Researcher: The target is the bacterial transcriptional regulator MraZ: MLIGQYETSISVKRRVAVPSKFRKILGKKLIIARFYEGCLVMVGASGWDKLVTRLGSKSQTVTASVRDTDRFILGSAFEAEPDNQGRIIIPSVLTDYASIKDKVIFIGLMDRVEIWDRDTWQTREKEIGEYAGYLLERIAKDHRS

The starting minibinder is: MSEEDKERRRKARRLMKIVERELKKTDDPYERQRLLDILAMAYGFLESGFKSEKLLEILASMS

Co-folded model of the target and the binder:
């Protein structure tokens, strides 16, 4: 199960260590691509097939411009294998897309990993915190009844 | 480990259980994404000690 949040540095040559927990699950052949909201997605070979199927399902109700966005995502796929130290080099086209500077966050989301610029992720954490507050309030009300 | 850290870990484990139960209740992909984000933050804290400022605020709000 791909789960957890791990911060690491990315070098000026775009070399980054993939968390060992994720490498053990994903295997040696990683696929990295652009993803929604300005992050990158990382999966294994079987996970890529499942991701492509899910994106096709989501685009069934959308305009041609959204289908072009799916091609932009799917067409950006890059295959990588970690080196002996568990590191990969992310192409500059992908780091530029995700605005990755010097630190990244790897986030496991059960069936995929997302890669975010650390500062961009910190901004998104505010939205997650608002939802968590809403959830906890709702749960507390339900248990009182 | 400090008493504060012990309490934070108890709350993080409780938060994970809450989120896991909520994930079983919903098929909405957007709500599932939000739940998975919370789960990833809590698990990252428990596994590696990574302390996001927002996670600590969430844990502090729990009774």
């Amino acid at each position: 199960m791909l789960i957890g949040q791990y911060e690491t540095s990315i070098s000026v040559k775009r070399r980054v260590a993939v968390p060992s927990k994720f490498r053990k699950i994903l295997g040696k052949k990683l696929i990295i691509a652009r993803f929604y909201e300005g992050c990158l997605v990382m999966v294994g070979a079987s996970g890529w097939d499942k991701l492509v199927t899910r994106l096709g399902s989501k685009s069934q109700t959308v305009t041609a411009s959204v289908r072009d966005t799916d091609r932009f995502i799917l067409g950006s796929a890059f295959e990588a294998e970690p080196d002996n130290q568990g590191r990969i080099i992310i192409p500059s086209v992908l780091t530029d897309y995700a605005s990755i500077k010097d630190k990244v966050i790897f986030i496991g989301l059960m069936d995929r990993v997302e890669i975010w610029d650390r500062d961009t992720w910190q901004t998104r954490e505010k939205e997650i915190g608002e939802y968590a507050g809403y959830l906890l309030e709702r749960i507390a009300k339900d248990h009182r009844s | 480990m400090s008493e504060e850290d012990k309490e934070r870990r108890r709350k993080a484990r409780r938060l994970m259980k809450i989120v896991e139960r909520e994930l079983k209740k919903t098929d909405d992909p957007y709500e599932r994404q939000r739940l998975l984000d919370i789960l990833a933050m809590a698990y990252g804290f428990l596994e590696s000690g990574f302390k996001s400022e927002k996670l600590l605020e969430i844990l502090a709000s729990m009774s």

Modeller: Every structure and binding change here comes from a computed prediction for that variant, not from a measurement.

Researcher: What does L39F+I58L do to the binder?

Modeller: It is predicted to diminish binding. In the starting design, L39 on helix 2 rests against the target's I3, and I58 on helix 3 against its G129 and A132. Both substitutions stay hydrophobic but change shape, which a close fit may not tolerate. The variant has no reliable docked structure, so I cannot say which matters.

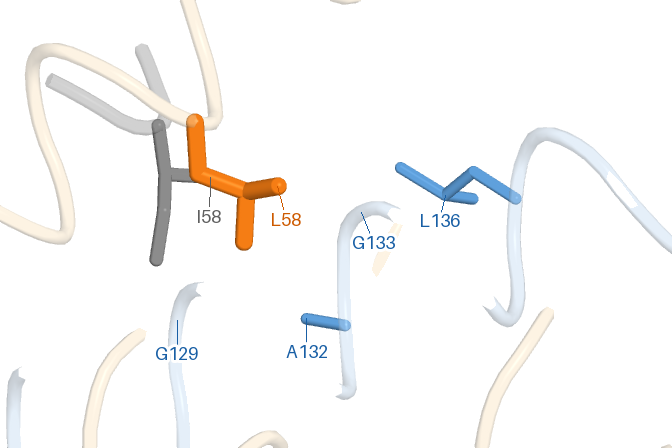
I58L beside the target's G129, A132 and L136, with the old side chain gray, the new one orange and target residues blue. Throughout, dashed lines are the polar contacts of just the one model drawn; a bond that most other predictions lack is treated as absent in the text.

Researcher: What about M62E, in the binder's C-terminal loop?

Modeller: Predicted affinity falls. M62 only grazes the target's L136, and glutamate would put a charge beside that hydrophobic side chain. This may be unfavorable, but the variant's placement is too uncertain to show it.

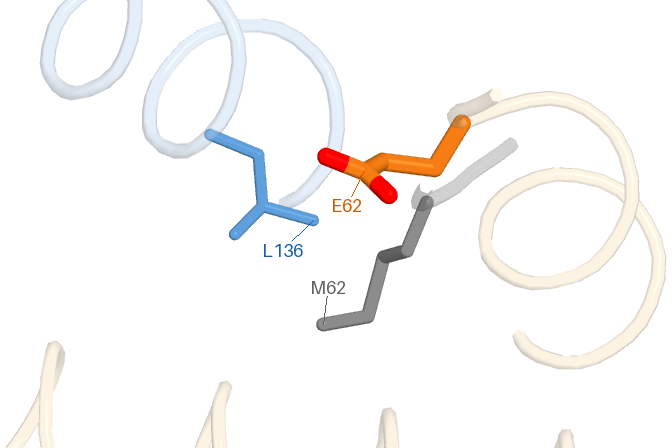
M62E near the target's L136.

Researcher: How does R21K+F50I compare?

Modeller: It ranks worse. The binder's R21, on helix 1, has no consistent contact with the target, while F50, in the loop after helix 2, lies against the target's Q5, E7 and I105. Isoleucine replaces a flat ring with a branched chain, but with no dependable model of the complex, the cause stays open.

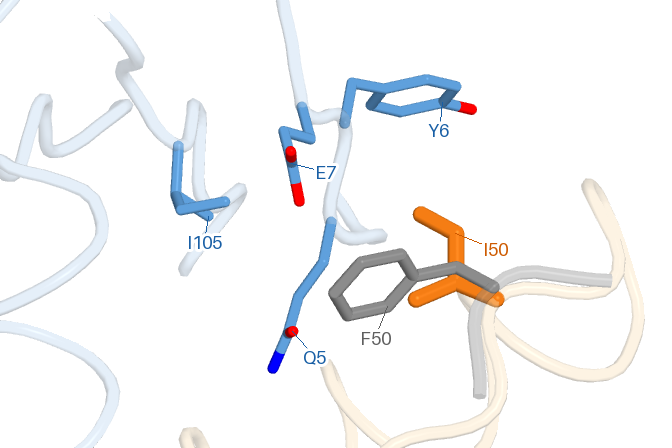
F50I with the target's Q5, Y6, E7 and I105.

Researcher: And F50N+K54Q?

Modeller: Predicted binding is essentially unchanged. N50 only brushes the target's Q5 and E7, and Q54 on helix 3 leans on the target's E125 and K126 as the lysine does. Unless the two effects cancel, neither the ring nor the positive charge seems essential. The starting design remains the baseline.

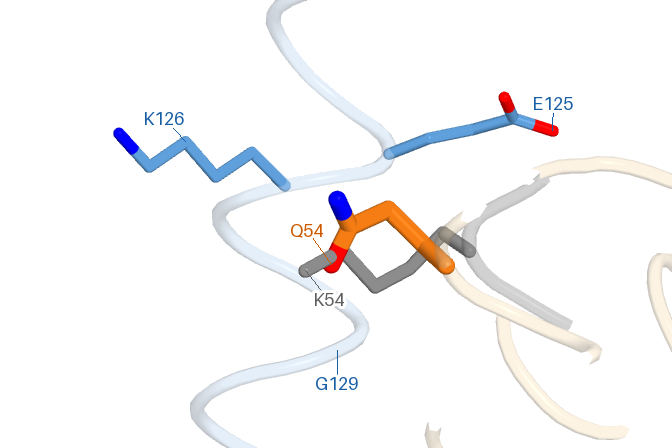
K54Q alongside the target's E125, K126 and G129.

Researcher: What happens with R34M+G44S, both on helix 2?

Modeller: Predicted affinity rises sharply. R34 packs only against the target's Y131, whereas M34 spreads across E127, I128 and Y131. G44 hardly reaches the target's G4 and Q5, but S44 sits against Q5 and hydrogen-bonds to its backbone. A flexible nonpolar chain plausibly suits the first site and a small hydroxyl the second, though their contributions cannot be separated.

Elsewhere, the binder's Y30 gains a hydrogen bond to the target's E127, and its E31 trades polar bonds with Y131 and R138 for packing against Y131. This variant becomes the baseline.

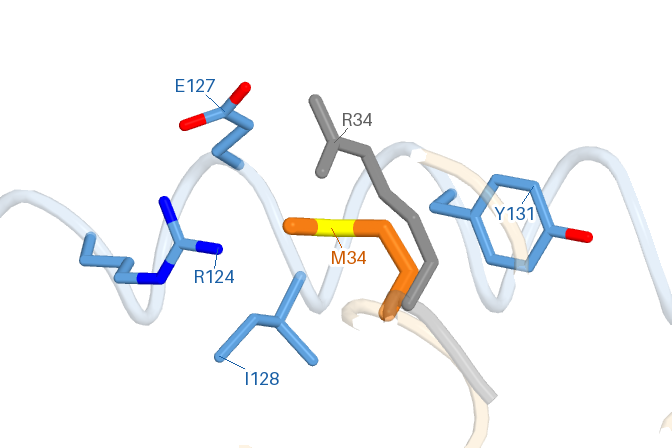
R34M among the target's R124, E127, I128 and Y131.

Researcher: What does Y43I+E47R do, further along that helix?

Modeller: It is predicted to destabilize the complex severely. In the baseline, Y43 covers the target's M1 and I3, while E47 hydrogen-bonds to its Y6 and forms a salt bridge with its K21. Isoleucine has less reach than tyrosine, and arginine would face a like charge. Either could hurt, and no trustworthy binding arrangement emerges to distinguish them.

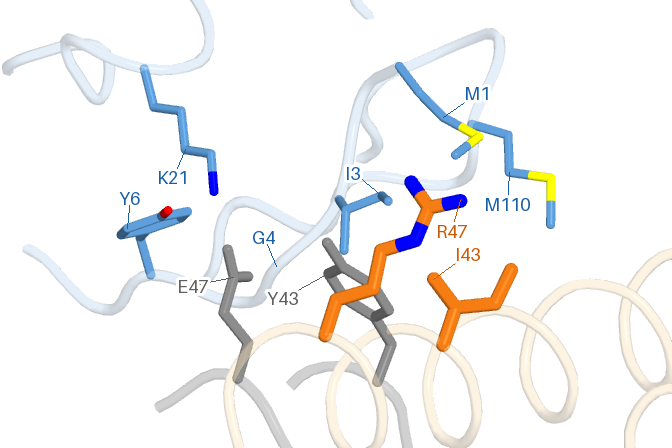
Y43I+E47R with the target's M1, I3, Y6 and K21.

Researcher: And E47W alone?

Modeller: It underperforms in silico. Tryptophan makes only glancing contact with the target's K21, and both the salt bridge and the hydrogen bond to Y6 disappear. The binder's Y30 also loses hold of the target's E127. A large ring appears to be a poor replacement for an acid beside this lysine.

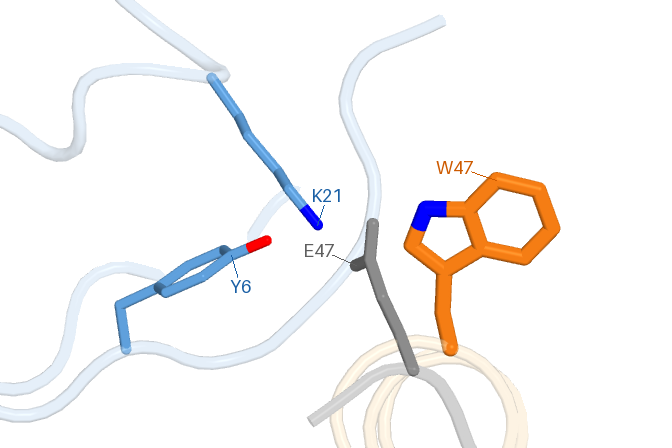
E47W near the target's Y6 and K21.

Researcher: How does L35M fare, in helix 2?

Modeller: It ranks worse. L35 sits against the target's Y131, and methionine keeps that contact while reaching L135 too. The binder's E31 regains its polar bonds, its I18 shifts from the target's I139 to L136, and its Y30 stops packing against E127. These mixed changes do not clearly explain the decline.

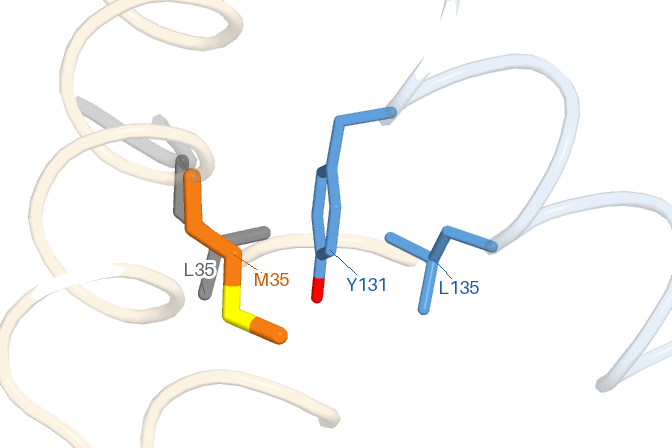
L35M next to the target's Y131 and L135.

Researcher: What about Q33N, two positions earlier?

Modeller: It is predicted to boost binding. Both amides hydrogen-bond to the target's R112, but asparagine is one carbon shorter, and the binder's A40 now settles against the target's I107. Perhaps the shorter link lets helix 2 seat more snugly. Q33N joins the baseline.

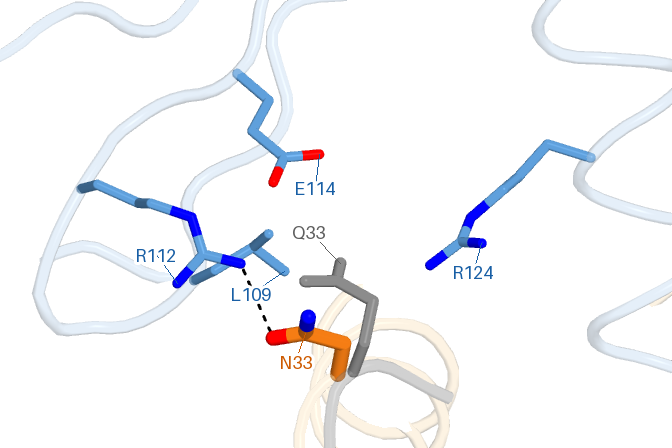
Q33N with the target's L109, R112, E114 and R124.

Researcher: What does M34I do?

Modeller: Predicted affinity drops steeply. Isoleucine still touches the target's I128 and Y131 but no longer reaches E127. The binder's L35 and I38 also come away from Y131, and its A40 from I107. Being hydrophobic is apparently not enough here: branching close to the backbone may disturb a fit that the slender methionine allows.

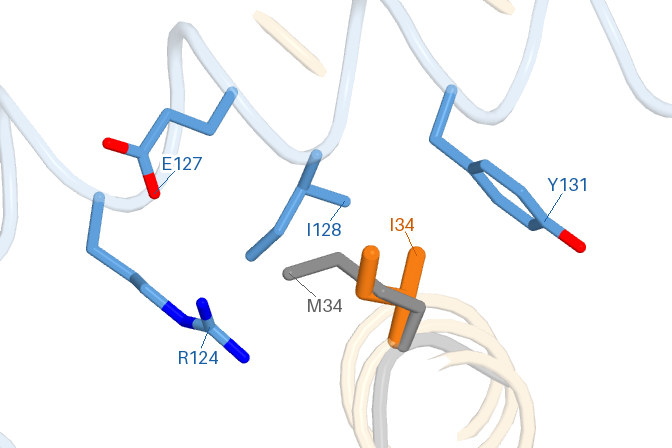
M34I beside the target's E127, I128 and Y131.

Researcher: How about E31F+F50Y?

Modeller: That pair ranks far worse. F31, early in helix 2, lies against the target's Y131 just as glutamate does, so the ring finds no new partner. F50 rests on the target's Q5, but Y50 only skims Q5 and E7, and the binder's nearby S52 loses its hydrogen bond to E125. The loosened loop or the lost acid could be responsible.

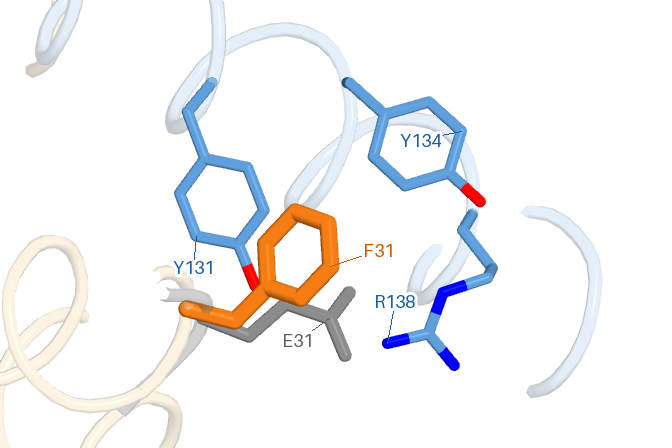
E31F with the target's Y131, Y134 and R138.

Researcher: And E47R by itself?

Modeller: It is predicted to diminish binding greatly. The salt bridge to the target's K21 is gone, and arginine makes no lasting contact in its place. Charge reversal alone thus carries a heavy penalty, probably because attraction becomes repulsion. Together with E47W, that argues for an acid here.

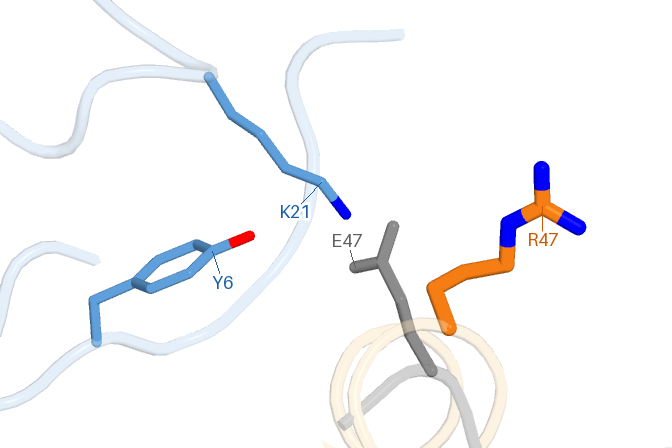
E47R near the target's Y6 and K21.

Researcher: What comes of Y43K+F50Y?

Modeller: The variant underperforms badly in silico. K43 keeps the tyrosine's contact with the target's I3 but loses M1, and Y50 has only a tenuous contact with Q5. The binder's A40 also lifts off I3, G4 and I107. Lysine may cover this nonpolar patch poorly, but F50Y appears in another unfavorable pair, so either could contribute.

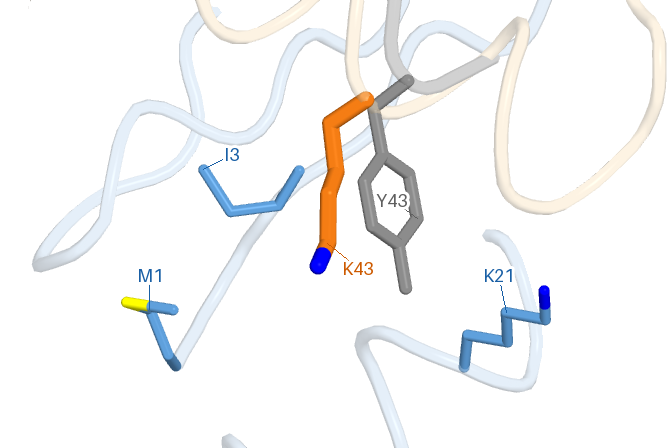
Y43K with the target's M1, I3 and K21.

Researcher: And I38V+Y43K?

Modeller: Predicted affinity falls a long way. I38, midway along helix 2, touches the target's I128, Y131 and A132, while the smaller valine reaches only I128. K43 leaves M1 and I3 and just grazes M110, and the binder's L39 and A40 lose I3 as well. Packing thins at two hydrophobic patches, which may explain the loss, though neither substitution is isolated.

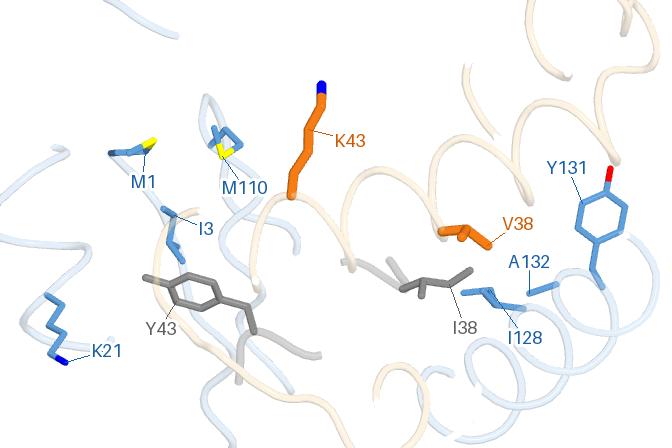
I38V+Y43K with the target's M1, I3, M110, I128, Y131 and A132.

Researcher: What does M34Y+S44Y do?

Modeller: It is predicted to destabilize the complex markedly. Y34 keeps methionine's partners and adds a hydrogen bond to the target's R124. Y44 lies against the target's G4 and Q5 but gives up serine's backbone hydrogen bond. The binder's L39 and A40 lose contact with I3, and its D37 ends up near the target's like-charged E114. The added bulk may shift the helix, so local gains need not help the whole interface.

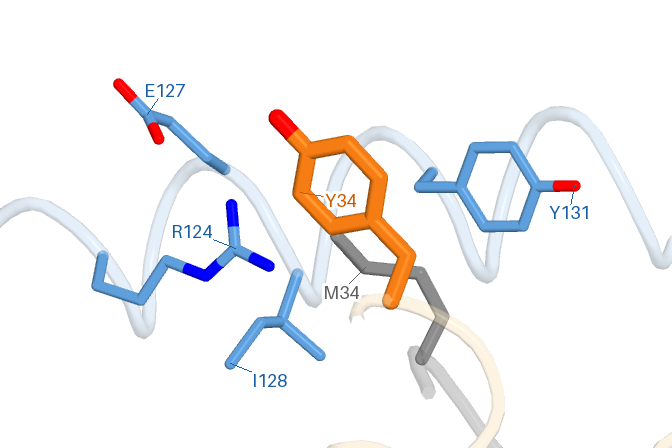
M34Y among the target's R124, E127, I128 and Y131.

Researcher: How does E31K+I58M compare?

Modeller: It ranks much worse. K31 largely withdraws from the target's Y131, as does the binder's I38. On helix 3, M58 keeps the target's A132 but exchanges G129 for I128. The binder's Y43 gains a hydrogen bond to the target's K21, evidently without compensating. Weaker packing around Y131 is a plausible cause, but I cannot assign it to one substitution.

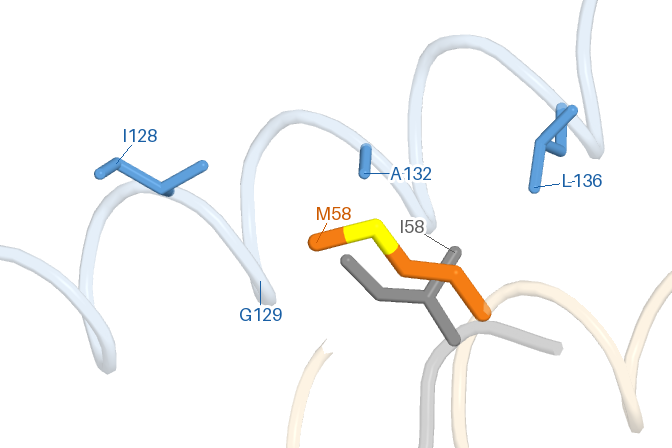
I58M with the target's I128, G129, A132 and L136.

Researcher: What about Y30Q, near the start of helix 2?

Modeller: Predicted affinity falls. Y30 hydrogen-bonds to the target's E127, whereas glutamine finds no stable partner. An amide can donate hydrogen bonds too, so tyrosine's reach and rigidity are probably what count.

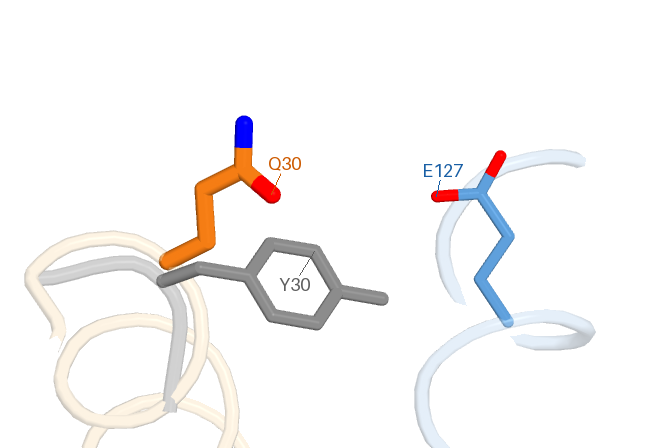
Y30Q near the target's E127.

Researcher: And D37Y, in the middle of that helix?

Modeller: It outperforms the baseline in silico. D37 forms a salt bridge with the target's R124 and touches I128. Tyrosine gives up the bridge but nestles among I107, L109, E114, W121, R124 and I128, and hydrogen-bonds to E114. The ring seems to fill a largely hydrophobic pocket, with its hydroxyl serving an acid that aspartate would repel. D37Y is carried forward.

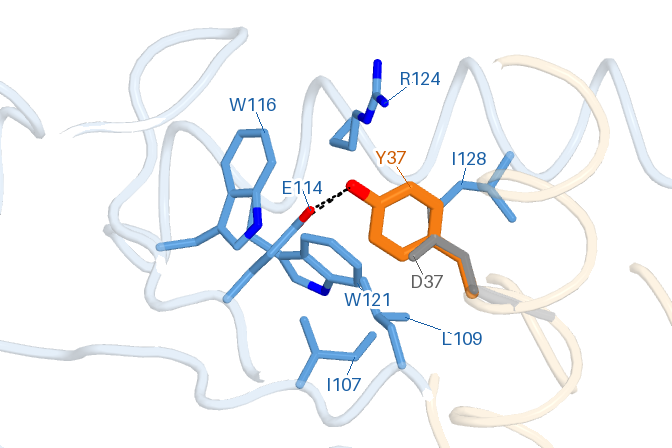
D37Y with the target's I107, L109, E114, W121, R124 and I128.

Researcher: Which design comes out best overall?

Modeller: The one carrying Q33N+R34M+D37Y+G44S, which ranks far better than the start and has a confidently predicted interface: MSEEDKERRRKARRLMKIVERELKKTDDPYERNMLLYILAMAYSFLESGFKSEKLLEILASMS

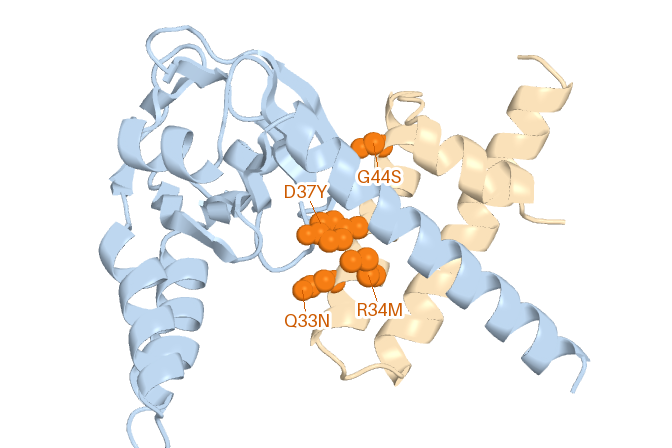
The final complex, with the target pale blue, the binder pale orange and the side chains that differ from the start as orange spheres.

Researcher: So what does this target want from a binder?

Modeller: The predictions favor an interface carried by binder helix 2, with closely fitted nonpolar side chains at its center. That means flexible methionine at 34, alongside L35 and I38, against the target's helix around I128 and Y131. It also means tyrosine at 37, reaching the pocket by W121 and E114. The binder's L39, A40 and Y43 cover the target's I3, although the evidence for keeping them is less direct.

Around that core, the predictions favor polar groups of the right length and charge: tyrosine at 30 for the target's E127, asparagine at 33 for R112, and glutamate at 47 for K21. Serine at 44 bonds to the Q5 backbone, though its benefit is seen only together with M34. Positions 50 and 54 tolerate at least one pair of neutral polar replacements.

The clearest things to avoid are arginine or tryptophan at 47, isoleucine at 34, methionine at 35, glutamine at 30 and glutamate at 62. Lysine at 43, tyrosine at 50 and bulk at 44 are suspect, but appear only in pairs. Throughout, the predictions favor a new contact only when the rest of the helix stays well seated.